The target was the FMN-binding split barrel domain-containing general stress protein.

Target sequence: MHLKEKIATIIQGQRTGVLSTVRNDKPHSAFMMFFHEDFVLYVATDRNSKKITDIKKNSNVHVLLGREGKKLDEDYIEVEGIASIEEDQTLKNKFWTNSLKRWLLGAEDPNYVLIKINPDTIYYIDSAGTTEPEFLRL

The binder was an antibody Fv, starting from: VH: EVKLVESEGGLVQPGSSMKFSCTASGFIFSNYMMAWVRQVPGKGLEWVANISAVAGLTDYLDSLKSRFIISRDNAKNILYLQMSSLKSEDTATYYCARMGFPEDSEYWGQGTTLTVSS VL: DIVMTQSQKFMSTSVGDRVSVTCKASQNIDDNVAWYQQKPGQSPKALIYSASLRESGVPDRFTGSGSGTDFTLTINNVQSEDLAYFCQQSHTTPHTFGGGTKLEIK

This is the structural model for those sequences.
């Protein structure tokens, strides 16, 4: 399978993953629900979250997506990218899901925003534990 | 330190009205969605209502929305629950709760008890 | 409304045991389940969200699992306290709770 297809399989749909940001020169990580268009990743969040504050100060982010599920032997990706805040209502409506109702009232909630993550490099790590992962530079 | 303090509860007659307040401190109140949850003796926990951080969006348990109004005063850091036409089944402990994303823990107040006695 | 069923209202156990508390949803709710702990005379405390993710500060002896309709909270190394555990779904409003499971510690 071509590298782009392997990566696309991992990011397909709505998936829980890890978003890492820089906060006071240290990494901080949280589980987030990820959405996508092509290789661009989106995270639904509250505009007042600490991740938003982090990104406004330093837009460099890292994403871990894959092995959050049921099997530790699954392939995963690491994404190095640049984050920005996306408030387009059409995209917010597109990515709205009832899974967000725990934290947001609806797609029209004034606190609902997206973190847009433009990937620079995507590393593909297979379950065999290779020392030199394949990567896609974008 | 995050604190949520509900106003004093009480004993009221059926058909009465009552308003609970919840005073918030230790966090930026206007940044958070807030909720009321009640614990009904014998029936357990029931979600009552949510209100968005910027007042304007609310959501209610359908059976309560004609009688209960959630509101907030972001300048005073106070969450409210206005209850009208009270019934005996409204007898419960009412909790004020701060909702948040996973990096901010969900926090509940100590609760306040309403008794509606015929 | 989605009904959340905790079929065991009481479970007897001992300090140090491993206990599994179950919760069944009346329809598929994906992983949109939270677990709460309540001590006598206290408000509920959130332990688990999204079926398996621990809230900040929650010890790793609490483990959530399941998806779809069947969910489990596993408690390793049970502590000597009377505690109640509740599941909650957030898939659709109203966000309904299970009836609770009380551990009776011997």

The site centred on a target loop carrying R102, W103, L104 and L105, together with the preceding helix (N98 to K101) and a neighbouring stretch from A44 to K51. Numbering is sequential along each chain rather than by an antibody scheme. Binder residues are marked VH or VL, and unmarked residues are the target's. All structures and binding effects were computed, not measured. Each mutant was compared with the parent, meaning the best design so far, and its replacements were kept only where stated.

## Mutant 1: CDR-H1 and L3

VH N31G/VL S90N amounted to a predicted downgrade in binding. VH N31 had packed against N48 and hydrogen-bonded to it, whereas glycine only grazed it. VL N90 still lay against R102, but VL N32 lost its hydrogen bond to S99. Either loss could have mattered.

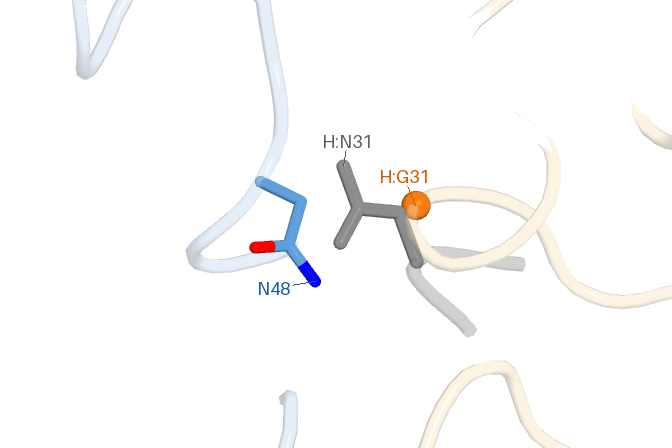
VH N31G beside N48, with the old side chain gray, the new one orange and target residues blue. In every panel, a dashed line is a polar contact in that particular model; the description keeps to bonds found in a majority of the models.

## Mutant 2: CDR-H2

The modelled consequence of VH L57Y for complex formation was a loss. Leucine had rested on L105 and P110. Tyrosine kept P110 and hydrogen-bonded to the E108 backbone, which apparently did not repay the lost nonpolar contact with L105.

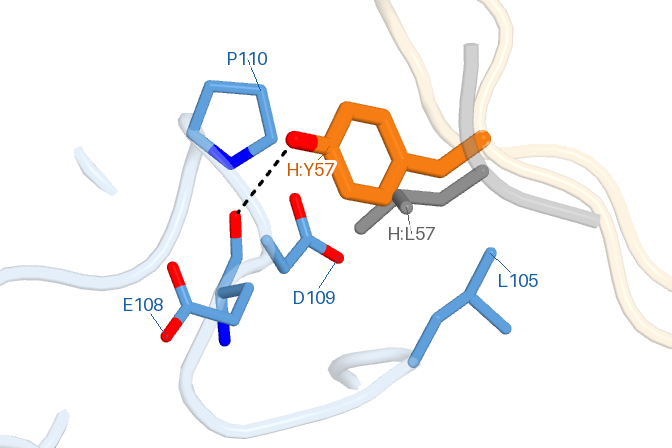
VH L57Y with L105, E108, D109 and P110.

## Mutant 3: CDR-H1, H2 and L2

With VH M33W/VH L57Y/VL S50V, predicted binding went sharply downward. The binder could not be placed reliably. VH M33 had fitted against W103, L104 and L105, where a rigid tryptophan may have been too large, though it was not tested alone. VL S50 had only brushed W103.

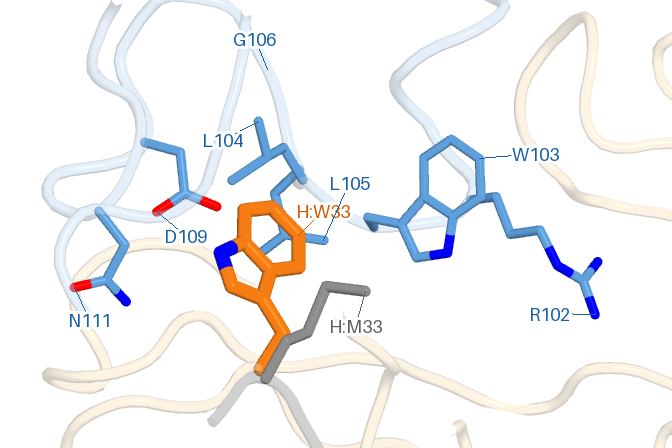
VH M33W overlaid on the parent's pose, near W103, L104 and L105.

## Mutant 4: CDR-H3 and L3

Computed affinity after VH P102F/VL H95F stood far below the parent's. The proline had contacted W103, and the histidine K101. Removing proline may have reshaped CDR-H3, but no trustworthy structure emerged to check this.

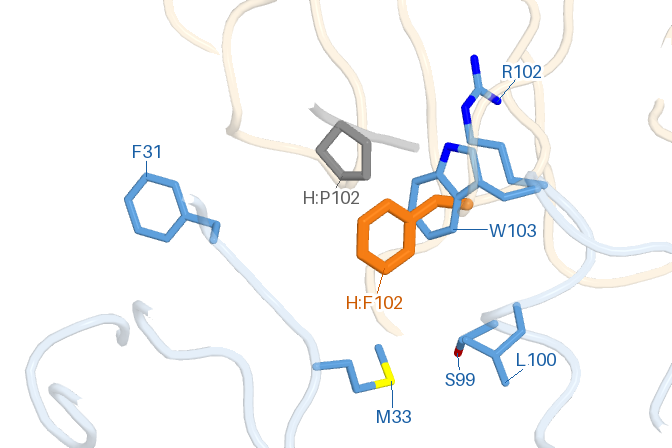
VH P102F overlaid on the parent's pose, near F31 and W103.

## Mutant 5: CDR-H1 and L3

Owing to VH N31H/VL H91D, the modelled complex strengthened. VH H31 stayed against N48 without the old hydrogen bond, and VH V54 loosened from P110. VL D91 packed against N98, which histidine had scarcely reached, and hydrogen-bonded to it through its own backbone. That closer hold on the helix plausibly helped, although neither replacement was isolated. Both were carried forward.

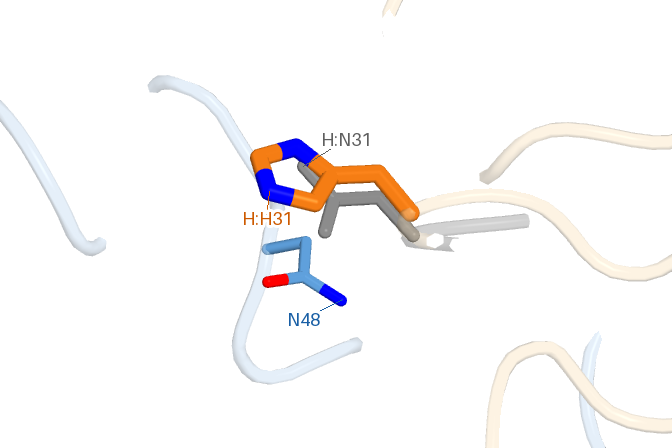
VH N31H beside N48.

## Mutant 6: CDR-H1, H3 and L3

VH H31T/VH E103L/VL S90E was a large predicted downgrade. No dependable complex was found. The VH E103 side chain had hydrogen-bonded to the backbone of K50 and K51, which leucine's cannot do. The other replacements may also have disturbed packing at N48 and R102.

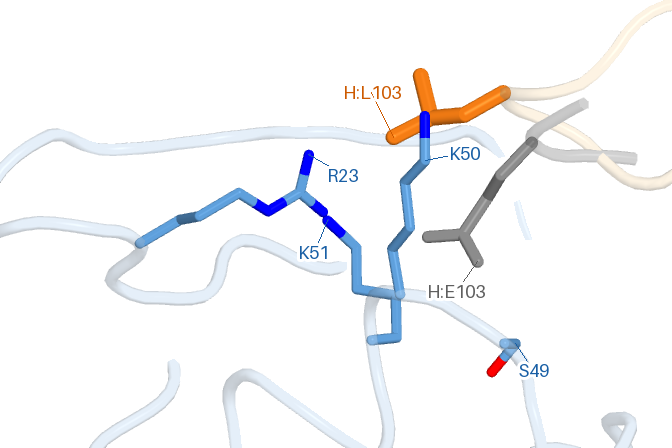
VH E103L overlaid on the parent's pose, near R23, K50 and K51.

## Mutant 7: CDR-H3

For VH G100D/P102Y, the computed consequence was a heavy loss of binding. Both original residues had lain beside W103. Adding a charge and a bulky ring there may have overcrowded the loop, but the new pose was too uncertain to say.

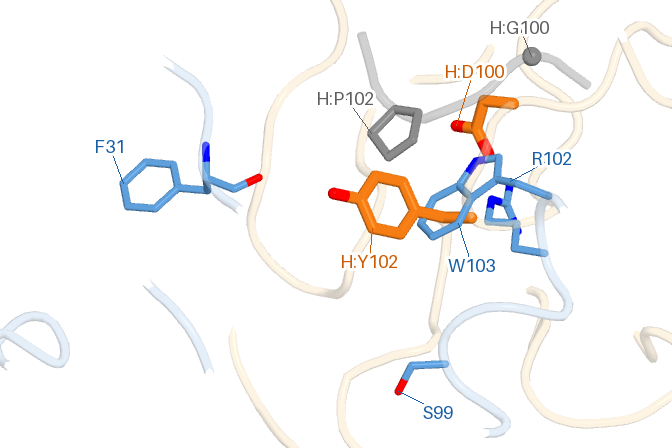
VH G100D/P102Y overlaid on the parent's pose, near F31, R102 and W103.

## Mutant 8: CDR-H3, L2 and L3

VH F101W/VL L53Y/VL S90R sent predicted binding steeply downward. The original residues had contacted D46, F31 and R102, respectively. Every replacement added bulk, and arginine risked repelling R102. Without a reliable structure, these causes could not be separated.

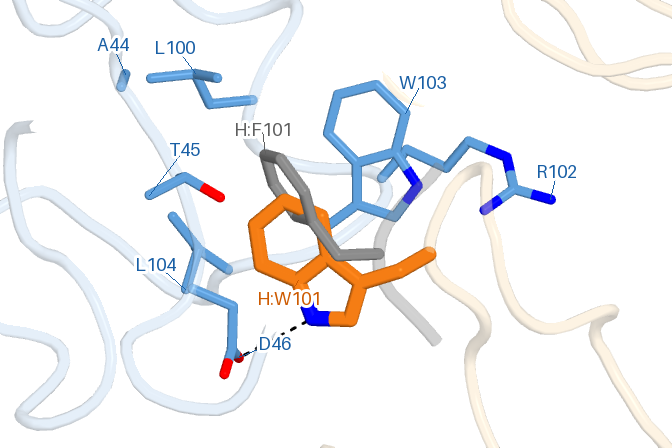
VH F101W with T45, D46, W103 and L104.

## Mutant 9: CDR-H2

Expected affinity after VH V54P/A55Q stood about level with the parent's. The old residues had only skimmed the loop around P110. Proline grazed N111 and glutamine made no lasting contact, suggesting a tolerant rim. The parent was retained.

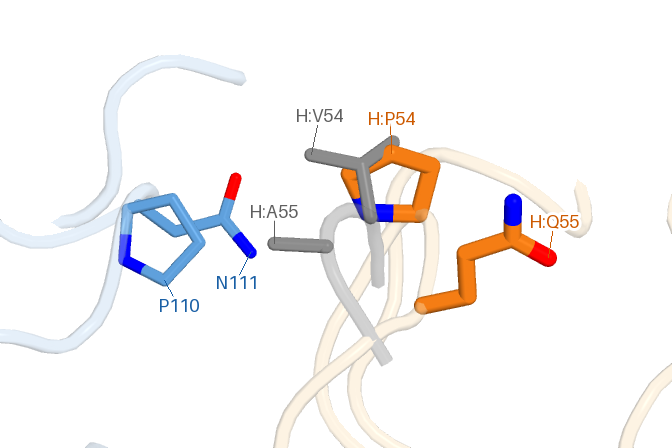
VH V54P/A55Q with P110 and N111.

## Mutant 10: CDR-H3

Owing to VH G100N, the modelled complex weakened. Glycine had made little contact with W103, while asparagine formed a backbone hydrogen bond to it. Salt bridges also appeared from VH E103 to K51 and from VL E55 to R102. These gains did not explain the decline.

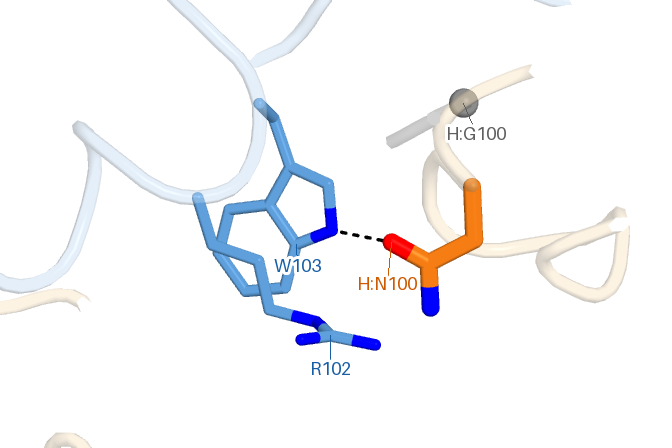
VH G100N near R102 and W103, with the parent overlaid on the mutant's pose.

## Mutant 11: CDR-H2

VH S52A was roughly neutral for predicted binding. Alanine settled against L105, which serine had only brushed, and VH V54 regained P110. The added packing brought no clear benefit, and the replacement was not kept.

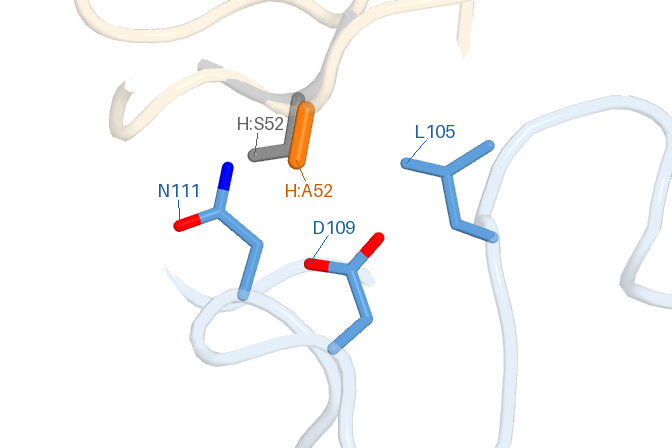
VH S52A with L105, D109 and N111.

## Mutant 12: CDR-H3

The computed consequence of VH G100A was a gain in binding. Alanine made a backbone hydrogen bond to W103. Packing developed between VH M33 and L104, VH N50 and L105, and VH V54 and P110, although VL loosened at N98 and S99. Asparagine had made the same hydrogen bond, so size probably mattered: a methyl group may steady the loop without crowding it. This mutant became the parent.

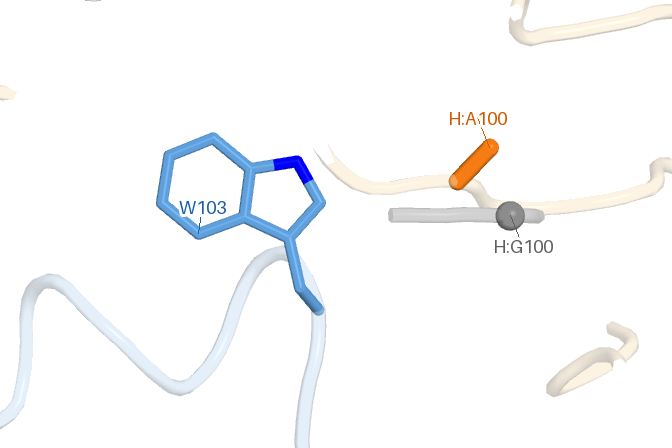
VH G100A beside W103.

## Mutant 13: CDR-H3 and L3

Repeated on the new parent, VH P102F/VL H95F drove predicted binding far downward. The pose shifted, with VH F102 meeting D46 and S49 instead of W103. VH A100 lost its hydrogen bond, and VH F101 left T45 and L104. VL F95 preserved the K101 contact, making the proline replacement the likelier cause.

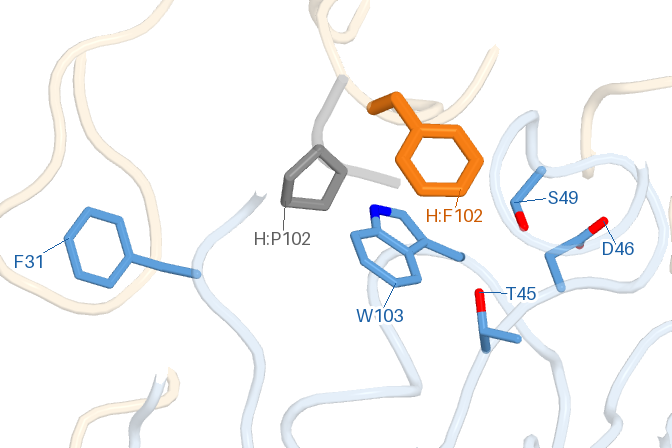
VH P102F with D46, S49 and W103.

## Mutant 14: CDR-H2 and H3

Modelled affinity after VH N50I/F101Y/E106D stood far below the parent's. No convincing pose resulted. VH N50 had touched L105, and VH F101 had nestled among T45, D46, W103 and L104. An added hydroxyl might not fit there, and shortening VH E106 might break its salt bridge to R102.

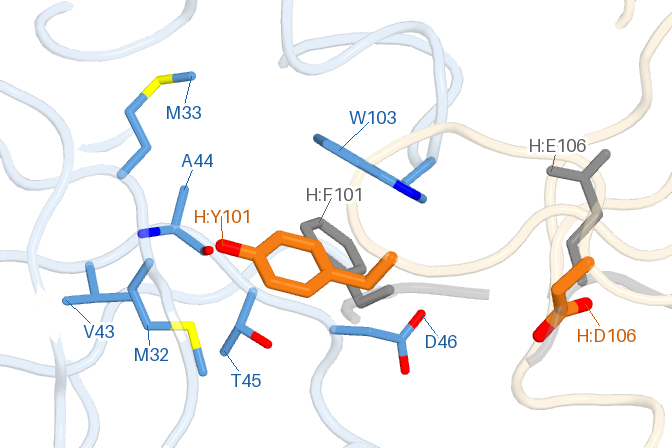
VH F101Y/E106D overlaid on the parent's pose, near T45, D46 and W103.

## Mutant 15: CDR-H2, H3 and L3

Owing to VH V54T/VH M99K/VL H95F, the complex was predicted to strengthen. Threonine eased away from P110, phenylalanine maintained packing with K101, and lysine put a like charge near R102, which methionine had grazed. These contacts did not explain the gain, but new hydrogen bonds from the VH H31 backbone to N111, VL N32 to S99 and VL D91 to N98 may have contributed. All three replacements were kept. The tolerance of VL H95F here further implicated VH P102F in the earlier losses.

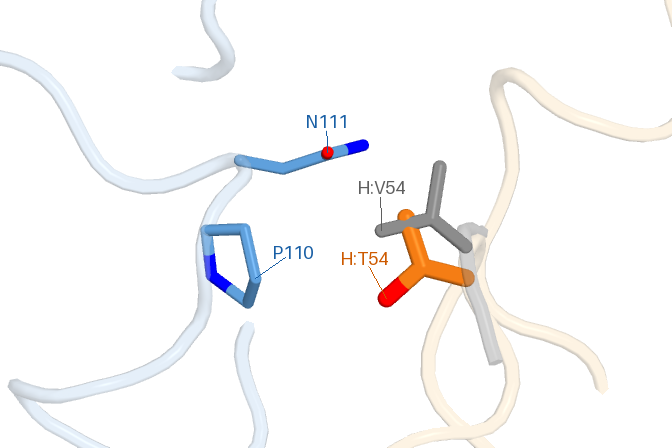
VH V54T with P110 and N111.

## Mutant 16: CDR-H2

VH N50R/D59Y was a downgrade in computed binding. Arginine kept the L105 contact and hydrogen-bonded to the K101 backbone, while tyrosine, like aspartate, hardly reached L105. VH F101 lost contact with L100, and VH E103 moved from A30 to K50 and K51. Extra positive charge near K101 may have been unfavorable.

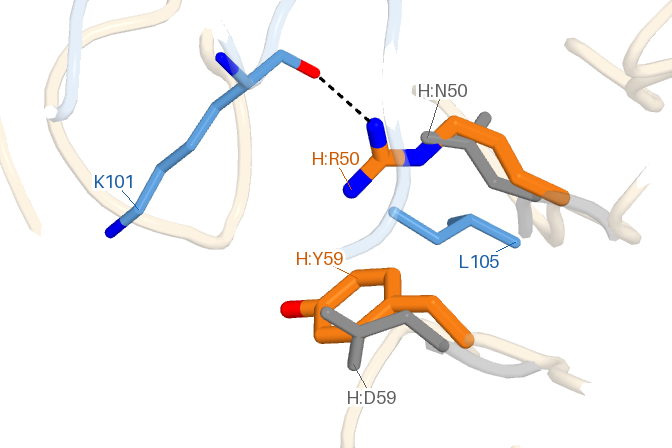
VH N50R/D59Y with K101 and L105.

## Mutant 17: CDR-H1 and L3

The predicted consequence of VH H31S/VL D91K was a large loss of binding. Serine still met N48, but the backbone hydrogen bond to N111 disappeared. Lysine gave up aspartate's packing and hydrogen bonds with N98, and VL N32 lost its bond to S99. Reversing the charge beside this helix was a plausible but unisolated cause.

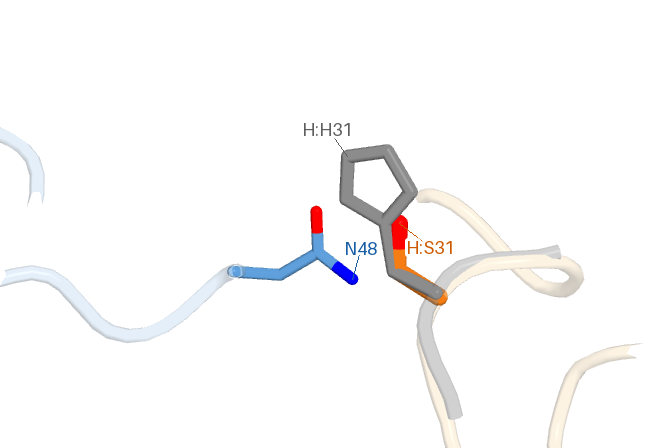
VH H31S beside N48.

## The resulting design

Mutant 15 was the best overall, with predicted binding far better than the start. It carried VH N31H/V54T/M99K/G100A and VL H91D/H95F.

Final sequence: VH: EVKLVESEGGLVQPGSSMKFSCTASGFIFSHYMMAWVRQVPGKGLEWVANISATAGLTDYLDSLKSRFIISRDNAKNILYLQMSSLKSEDTATYYCARKAFPEDSEYWGQGTTLTVSS VL: DIVMTQSQKFMSTSVGDRVSVTCKASQNIDDNVAWYQQKPGQSPKALIYSASLRESGVPDRFTGSGSGTDFTLTINNVQSEDLAYFCQQSDTTPFTFGGGTKLEIK

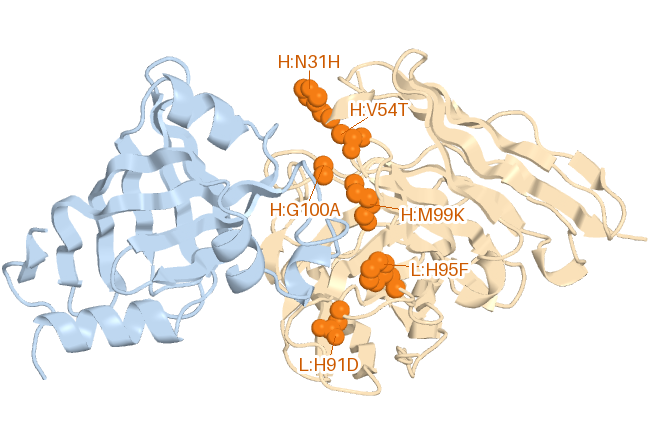
The final complex, with the target pale blue, the binder pale orange and side chains changed from the start as orange spheres.

The predictions favored a close, largely nonpolar fit around W103 to L105: a small alanine at VH 100, phenylalanine at VH 101 and proline at VH 102, supported by VH M33, VH L57 and VL Y49. Polar partners surrounded this core. VH E106 formed a salt bridge with R102, VL Y36 and VL Q88 hydrogen-bonded to it, and VH E103 paired with R23. Along the helix, the models favored hydrogen-bonding residues at VL 91 and VL 32 and accepted an aromatic ring at VL 95, while VH H31 covered N48.

VH 52, 54 and 55 tolerated the replacements tried. The predictions disfavored asparagine at VH 100 and tyrosine at VH 57. On the weaker evidence of combined replacements, they also argued against larger aromatics at VH 33, 101 or 102, lysine at VL 91, and replacing VH N50 or the small VL S90.